# Side-chain swaps in a minibinder against a DUF6036 protein

The target is a bacterial DUF6036 domain-containing protein.

Target sequence: MLNEDYRDMLQALVEEKVKFLLVGAYALAAHGYPRATMDIDVWVMPDPDNADAVMRAIRRFGAPLHNLTRADLERDGTVFQIGVAPRRIDIITSASGLQFEEAFSRSSAVSIEGIEVHIPSVEDLIRNKRASGRTKDLADAEALEEMKDSEPEGPGYGS

Starting binder sequence: EDKKYIKKIIMFFPKNNVVVSLDIGPEDKDDPKKAKLKVIVIKNGKEVTYEIENVDKDDIDDDFNLSDELYELIEELMEKGLKILEEEEEQ

Structure prediction before any mutation:
């Protein structure tokens, strides 16, 4: 279940036509691997037109844009955070081990409380977690690998 | 020119209505594992800036996680900056 601020941010991003992927805990949960943390992580495409859309979405959400520029959103290495963990919103321009357009092309559309968002593939989430490399990230990667390997292949048992 | 390692983390704290910006870079010329860190505390259109030399780039990973040591420094600077900005407002 999304809290109200998370829903408002996702709605603002969709209304401004931002191209984005939902990553982190909510992406894991969408693939059936929920985590205790409830931060929401939004990866936006670092591109001039999309940067403009992100700026409009942040303004529509009602957060200040102090010291955040369009140029910051056109490049890797930028994070805009609202609030404090464990109920923080992160808007990021890069994710370890992945390139946005490739990850987006492999993504799946899902509906979260009536809002359509894109989630990276299981394979890309594993790639991201292994590139991040912290103990908890490697544990997430292993859990995703185990879940992927246990999926049925279809009728008749493959195996 | 400019072509240098740069990360930017902008934190909005709604309860205090304060923004803290971390502008990381440029890299140190003699040690590419080190960088300058500019911490900008912004409230009500006013700001206080702190500059820290020789910050270890590993204190901020590629997923924007801060080391405990750096996080504590940022909190300390935010509190200090807020105190200055709030005192200016009340004068």

All structures and binding outcomes here were predicted by a computer model rather than measured.

## Design 1: K8I and D23Q

With K8I and D23Q, predicted binding was greatly diminished. The binder's Lys8, on its first strand, had formed a salt bridge with the target's Asp72 and a hydrogen bond to the backbone of Asn67. Isoleucine's side chain can do neither, and no reliable pose emerged. Binder Asp23 had no consistent target contact, making Lys8 the likelier loss.

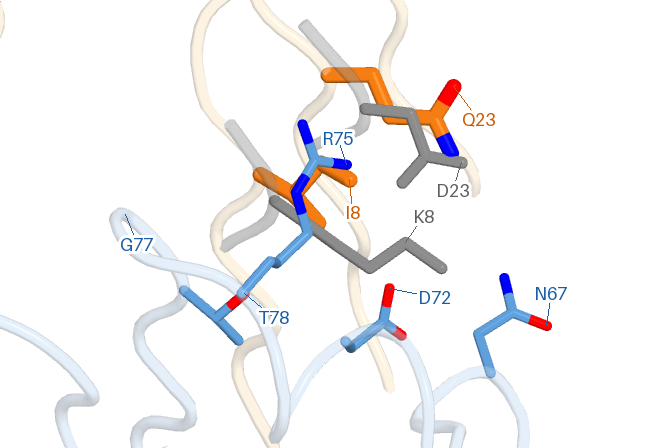
K8I and D23Q near target Asn67, Asp72 and Arg75, with old side chains gray, new ones orange and target residues blue. Dashes in these pictures mark polar contacts in a single prediction; the description keeps to bonds found in a majority of the models.

## Design 2: I10K and P14A

Once I10K and P14A were adopted, the binder was predicted to hold the target far more loosely. Binder Ile10 had rested against the target's Leu68 and Phe80, while binder Pro14 only grazed the surface. The model found no convincing complex, plausibly because a charged lysine suits that greasy patch poorly.

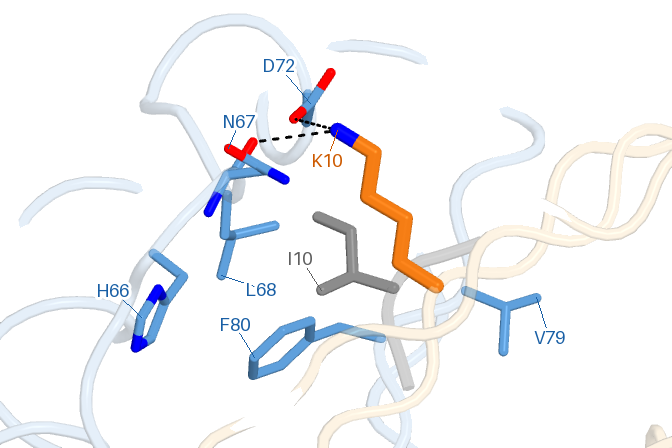
I10K beside target Leu68, Val79 and Phe80.

## Design 3: K8Y and I42V

As far as predicted binding went, K8Y with I42V was highly detrimental. Valine shortened binder Ile42, which had leaned on the target's His66 and Asn67 from the third strand, and tyrosine removed the positive charge facing target Asp72. The pose again became uncertain. Two different uncharged replacements pointed to a need for Lys8, though neither was tested alone.

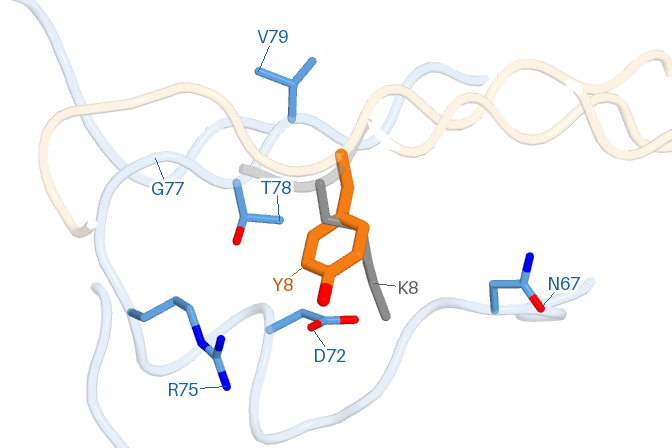
K8Y near target Asn67, Asp72 and Gly77.

## Design 4: K7Q and F12L

With K7Q and F12L included, the binder was predicted to fall far short of the running best, still the starting sequence. Binder Phe12 had covered the target's Ala63, Pro64 and Ile82. Leucine kept the backbone hydrogen bonds to target Gln81 and Gly83 but no longer reached Ala63, suggesting that this patch prefers a broad ring. Binder position 7 hardly met the target either way.

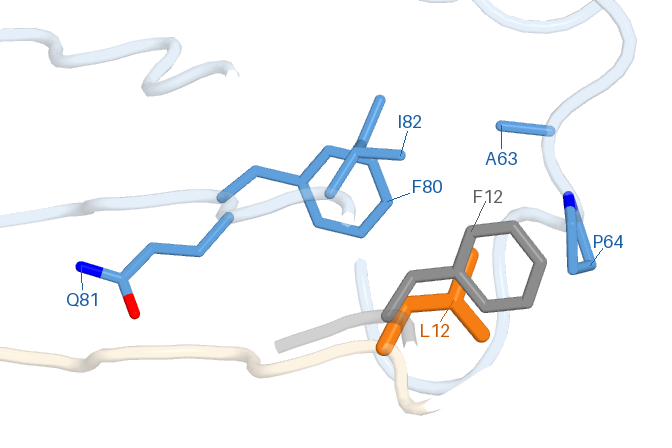
F12L beside target Ala63, Pro64 and Ile82.

## Design 5: I6P and F12Y

Following I6P and F12Y, predicted binding was enhanced, and this design became the running best. The binder's Tyr12 kept all of phenylalanine's contacts, while Pro6, which has no backbone NH, gave up a hydrogen bond to target Arg75.

The binder's N-terminal loop gained contacts: Asp2 bonded to target Gly97, Lys3 to the backbone of Ser132, and Lys4 formed a salt bridge with Asp76. Proline's stiffness may have positioned the loop, but the two swaps cannot be separated.

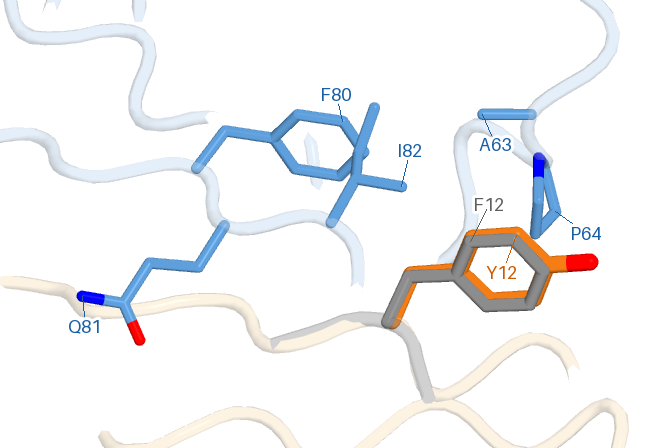
F12Y beside target Ala63, Pro64 and Ile82.

## Design 6: F13I and F64K

What F13I and F64K did to predicted binding was essentially nothing, so neither was kept. Binder Ile13 sat against target Val84 as phenylalanine had. The binder's loop residue Phe64 had touched the target's Val79 and Ile92. Lysine left Ile92 and formed salt bridges with target Asp41 and Asp90, but came close to the positive Arg88. Gains and losses may have cancelled.

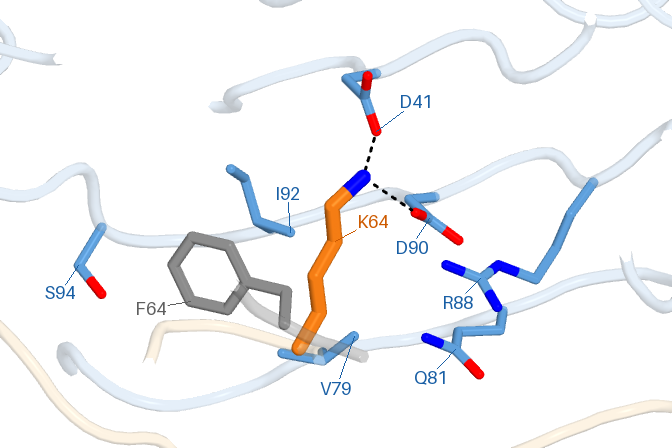
F64K among target Asp41, Val79, Arg88 and Asp90.

## Design 7: E1L and K4P

With E1L and K4P, predicted binding was preserved, and the running best stood. Binder Leu1 lost glutamate's backbone bond to target Gly97. Binder Pro4 still touched target Ser96 but lacked lysine's salt bridge to Asp76 and its hydrogen bonds. Those links were apparently dispensable, at least with a rigid proline in the loop.

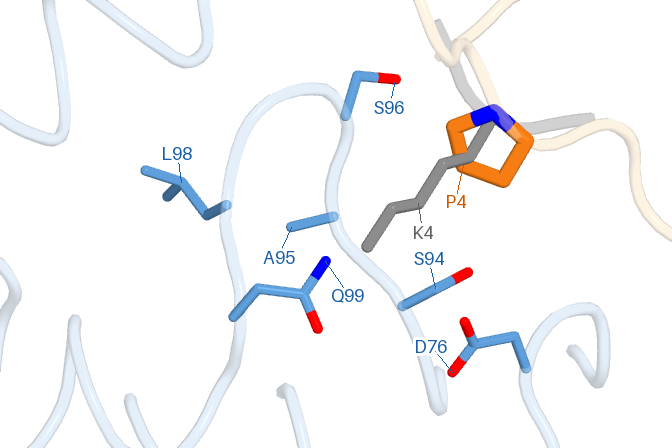
K4P near target Asp76, Ala95 and Ser96.

## Design 8: K4R and V19R

Once K4R and V19R were adopted, the modelled binding became much looser. Despite its charge, binder Arg4 made no salt bridge with target Asp76, though the proline variant had managed without one. On the binder's second strand, Val19 had touched target His66. Arginine there also reached Asn67, while binder Ser21 lost its hold on Asn67 and Ile42 lost His66. The long side chain may have crowded out its neighbours.

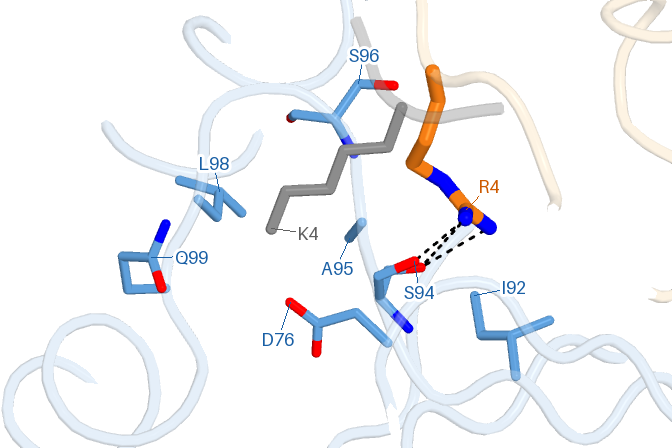
K4R near target Asp76, Ser96 and Leu98.

## Design 9: I42E and F64Q

For predicted binding, I42E with F64Q was neutral, and neither was carried forward. Binder Glu42 lost contact with target Asn67 but hydrogen-bonded to His66, so this polar spot could accommodate a polar partner. Binder Gln64 only brushed the target, suggesting again that phenylalanine's contacts with target Val79 and Ile92 were optional.

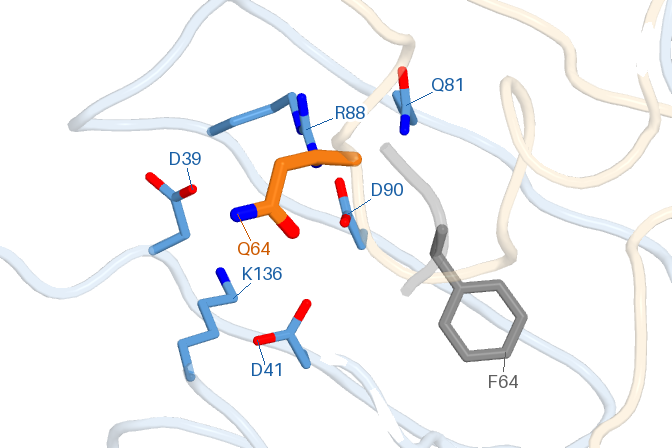
F64Q near target Asp41, Gln81, Arg88 and Asp90, with the old binder laid onto the new pose.

## Design 10: K3R and I42T

With K3R and I42T included, the binder was predicted to outbind the running best, and it took over that role. Binder Thr42 stayed against target His66 and added a hydrogen bond to Asn67, which isoleucine's side chain cannot make. Binder Lys3 had bonded to the backbone of target Ser132 but lay near the positive Arg134. Arg3 gave up both the bond and that likely repulsion. Either swap could have helped.

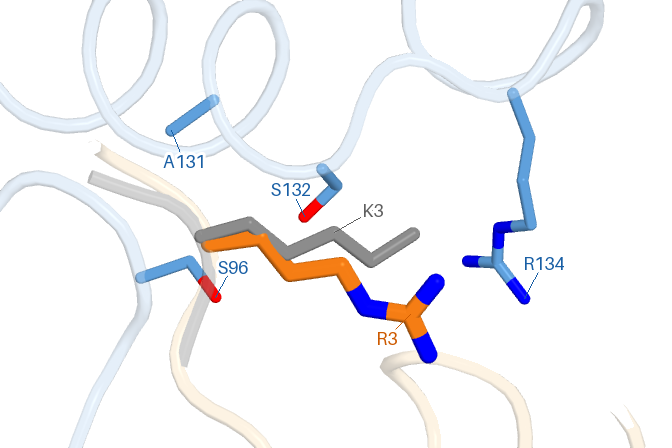
K3R near target Ser96, Ser132 and Arg134.

## Design 11: N65D and L70Y

Following N65D and L70Y, predicted binding was reduced. At binder position 65, a hydrogen bond to target Arg88 became a salt bridge. That looks favorable, but neighbouring Asp63 lost its links to target Arg88 and Arg134, so the loop may have shifted. Position 70, in the binder's helix, had no lasting target contact as either residue.

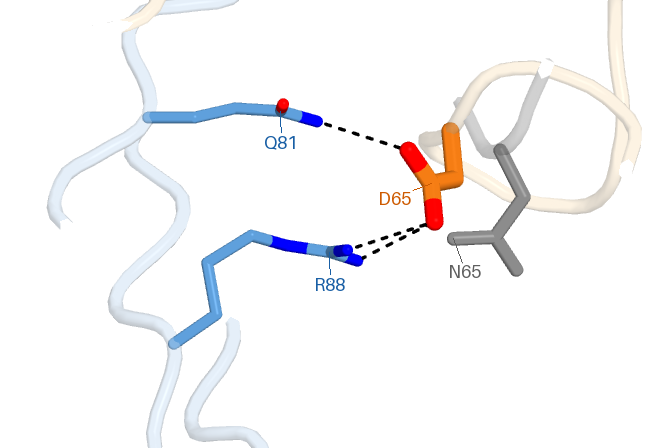
N65D beside target Gln81 and Arg88.

## Design 12: D62P and L70Y

What D62P and L70Y did to predicted binding was weaken it. Binder Asp62 had hydrogen-bonded to the target's Ser96 and Ser132. Proline, with no polar side chain, lay against target Val79 instead, and the flanking binder aspartates lost contacts too. The loop seemed to have been displaced, although Tyr70 could have contributed indirectly.

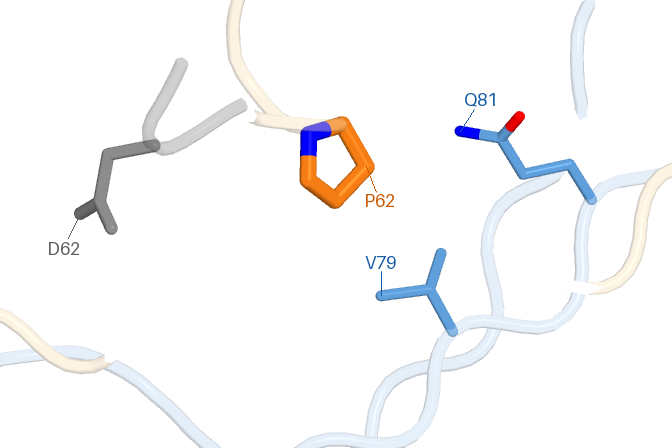
D62P near target Val79 and Gln81, with the old binder laid onto the new pose.

## Design 13: D31E and D63F

With D31E and D63F, predicted binding was diminished. Binder position 31 made no regular target contact, but Asp63 had formed salt bridges with the target's Arg134 and Lys136. Phenylalanine traded these for nonpolar contacts with target Val23 and Ile92, and binder Asp62 let go of Ser132. This basic patch probably favors an acidic partner.

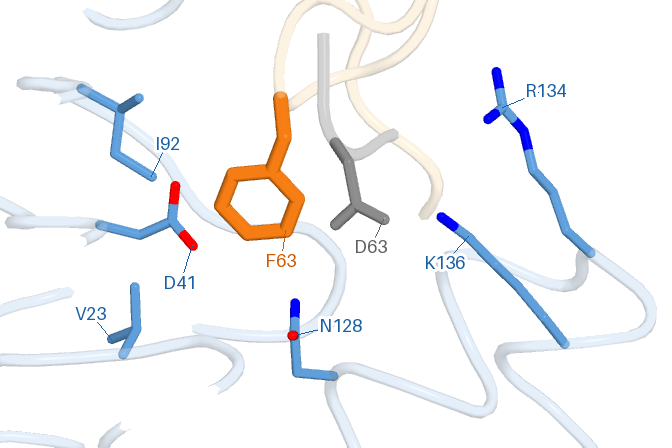
D63F among target Val23, Ile92, Arg134 and Lys136.

## Design 14: M11I and L70Y

Once M11I and L70Y were adopted, the binder was expected to bind far more loosely. Binder Ile11 touched target Gln81 just as methionine had, and Tyr70 made no stable target contact. Binder Ile9, Asp61 and Asp62 each lost an interaction, but the contacts do not clearly explain so large a drop.

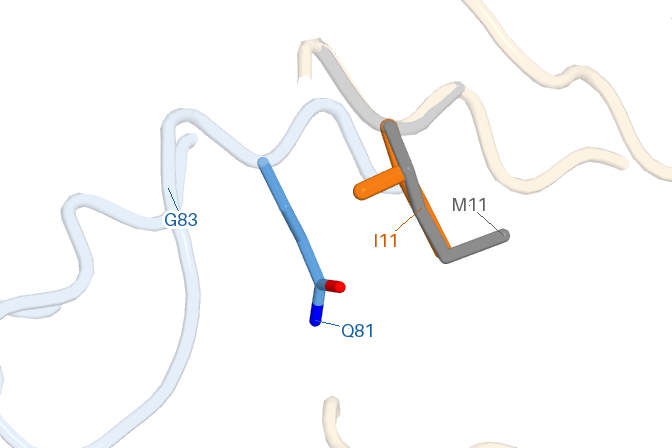
M11I beside target Gln81 and Gly83.

## Design 15: K4D and L70Y

As far as predicted binding went, K4D with L70Y was severely detrimental. Binder Asp4 kept none of lysine's contacts with the target's Asp76, Ser96 and Leu98, and binder Asp62 lost its bonds to both target serines. Since proline had been tolerated, repulsion from Asp76 is a better guess than the missing salt bridge alone. Tyr70 again clouded the comparison.

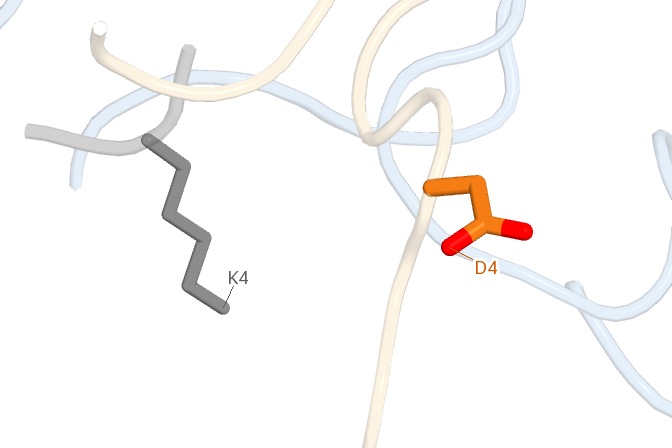
K4D, with the old binder laid onto the new pose and no target residue close enough to draw.

## Design 16: I10R and F64L

With I10R and F64L included, the binder was predicted to trail the running best badly. Binder Arg10 kept its backbone pairing and still touched target Phe80, but left Leu68 and bonded to the backbone of Asn67. Binder Lys8 lost its own bond to Asn67. Binder Leu64 retained only target Val79, yet that position had tolerated bigger changes, so the charge at position 10 was the likelier cause.

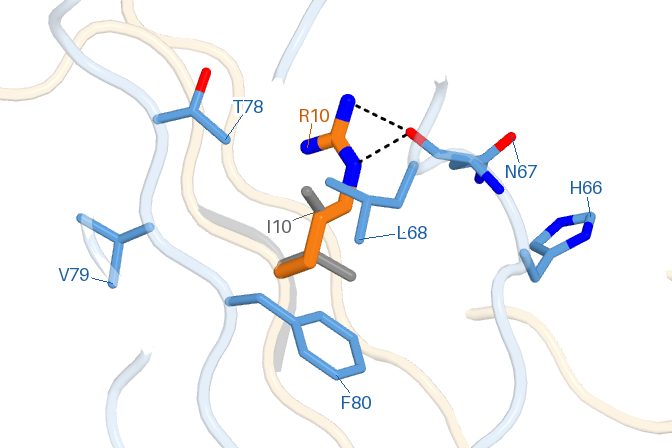
I10R near target Asn67, Leu68 and Phe80.

## Design 17: D2P and Y12T

Following D2P and Y12T, predicted binding was reduced. Binder Pro2 lost aspartate's backbone bond to target Gly97. The small Thr12 reached target Phe80 and Gln81 but gave up Ala63, Pro64 and Ile82, along with the backbone bond to Gly83. As with leucine, the result suggested that position 12 benefits from an aromatic ring.

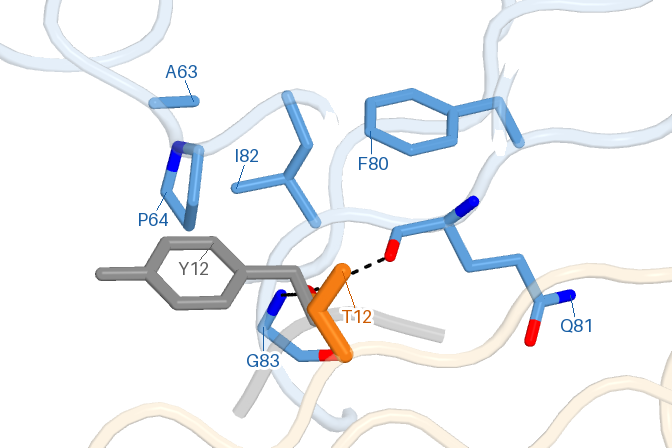
Y12T near target Pro64, Phe80, Gln81 and Ile82.

## What the target wants from a binder

Design 10 was the best overall, carrying K3R, I6P, F12Y and I42T. It was predicted to bind far better than the start, with a confidently modelled interface.

Final binder sequence: EDRKYPKKIIMYFPKNNVVVSLDIGPEDKDDPKKAKLKVIVTKNGKEVTYEIENVDKDDIDDDFNLSDELYELIEELMEKGLKILEEEEEQ

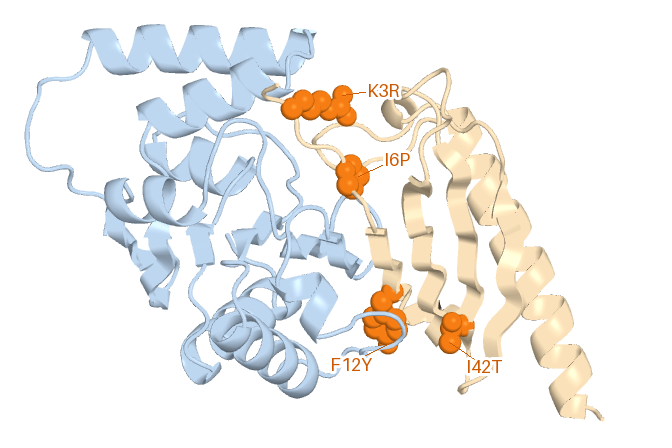
The final complex, with the target pale blue, the binder pale orange and side chains that differ from the start as orange spheres.

Because swaps came in pairs, preferences at single positions remain inferences. The predictions favor a binder strand whose residues 8, 10 and 12 pair backbone to backbone with the target from Gly77 to Gly83. Along it, they favor lysine at 8 facing target Asp72, a hydrophobic residue at 10 against Leu68 and Phe80, and an aromatic ring at 12 over Ala63, Pro64 and Ile82.

Around that strand, they favor a compact residue at binder position 19 and tolerate polar ones at 42, beside target His66 and Asn67. They also favor keeping binder Asp62 for the target's Ser96 and Ser132, and Asp63 for Arg134 and Lys136. Binder positions 13 and 64 appear more forgiving.

The predictions argue against removing the binder's charge at 8, adding a positive one at 10, or placing an acid at 4 near target Asp76. M11I and L70Y also deserve caution, since every design containing either had weaker predicted binding.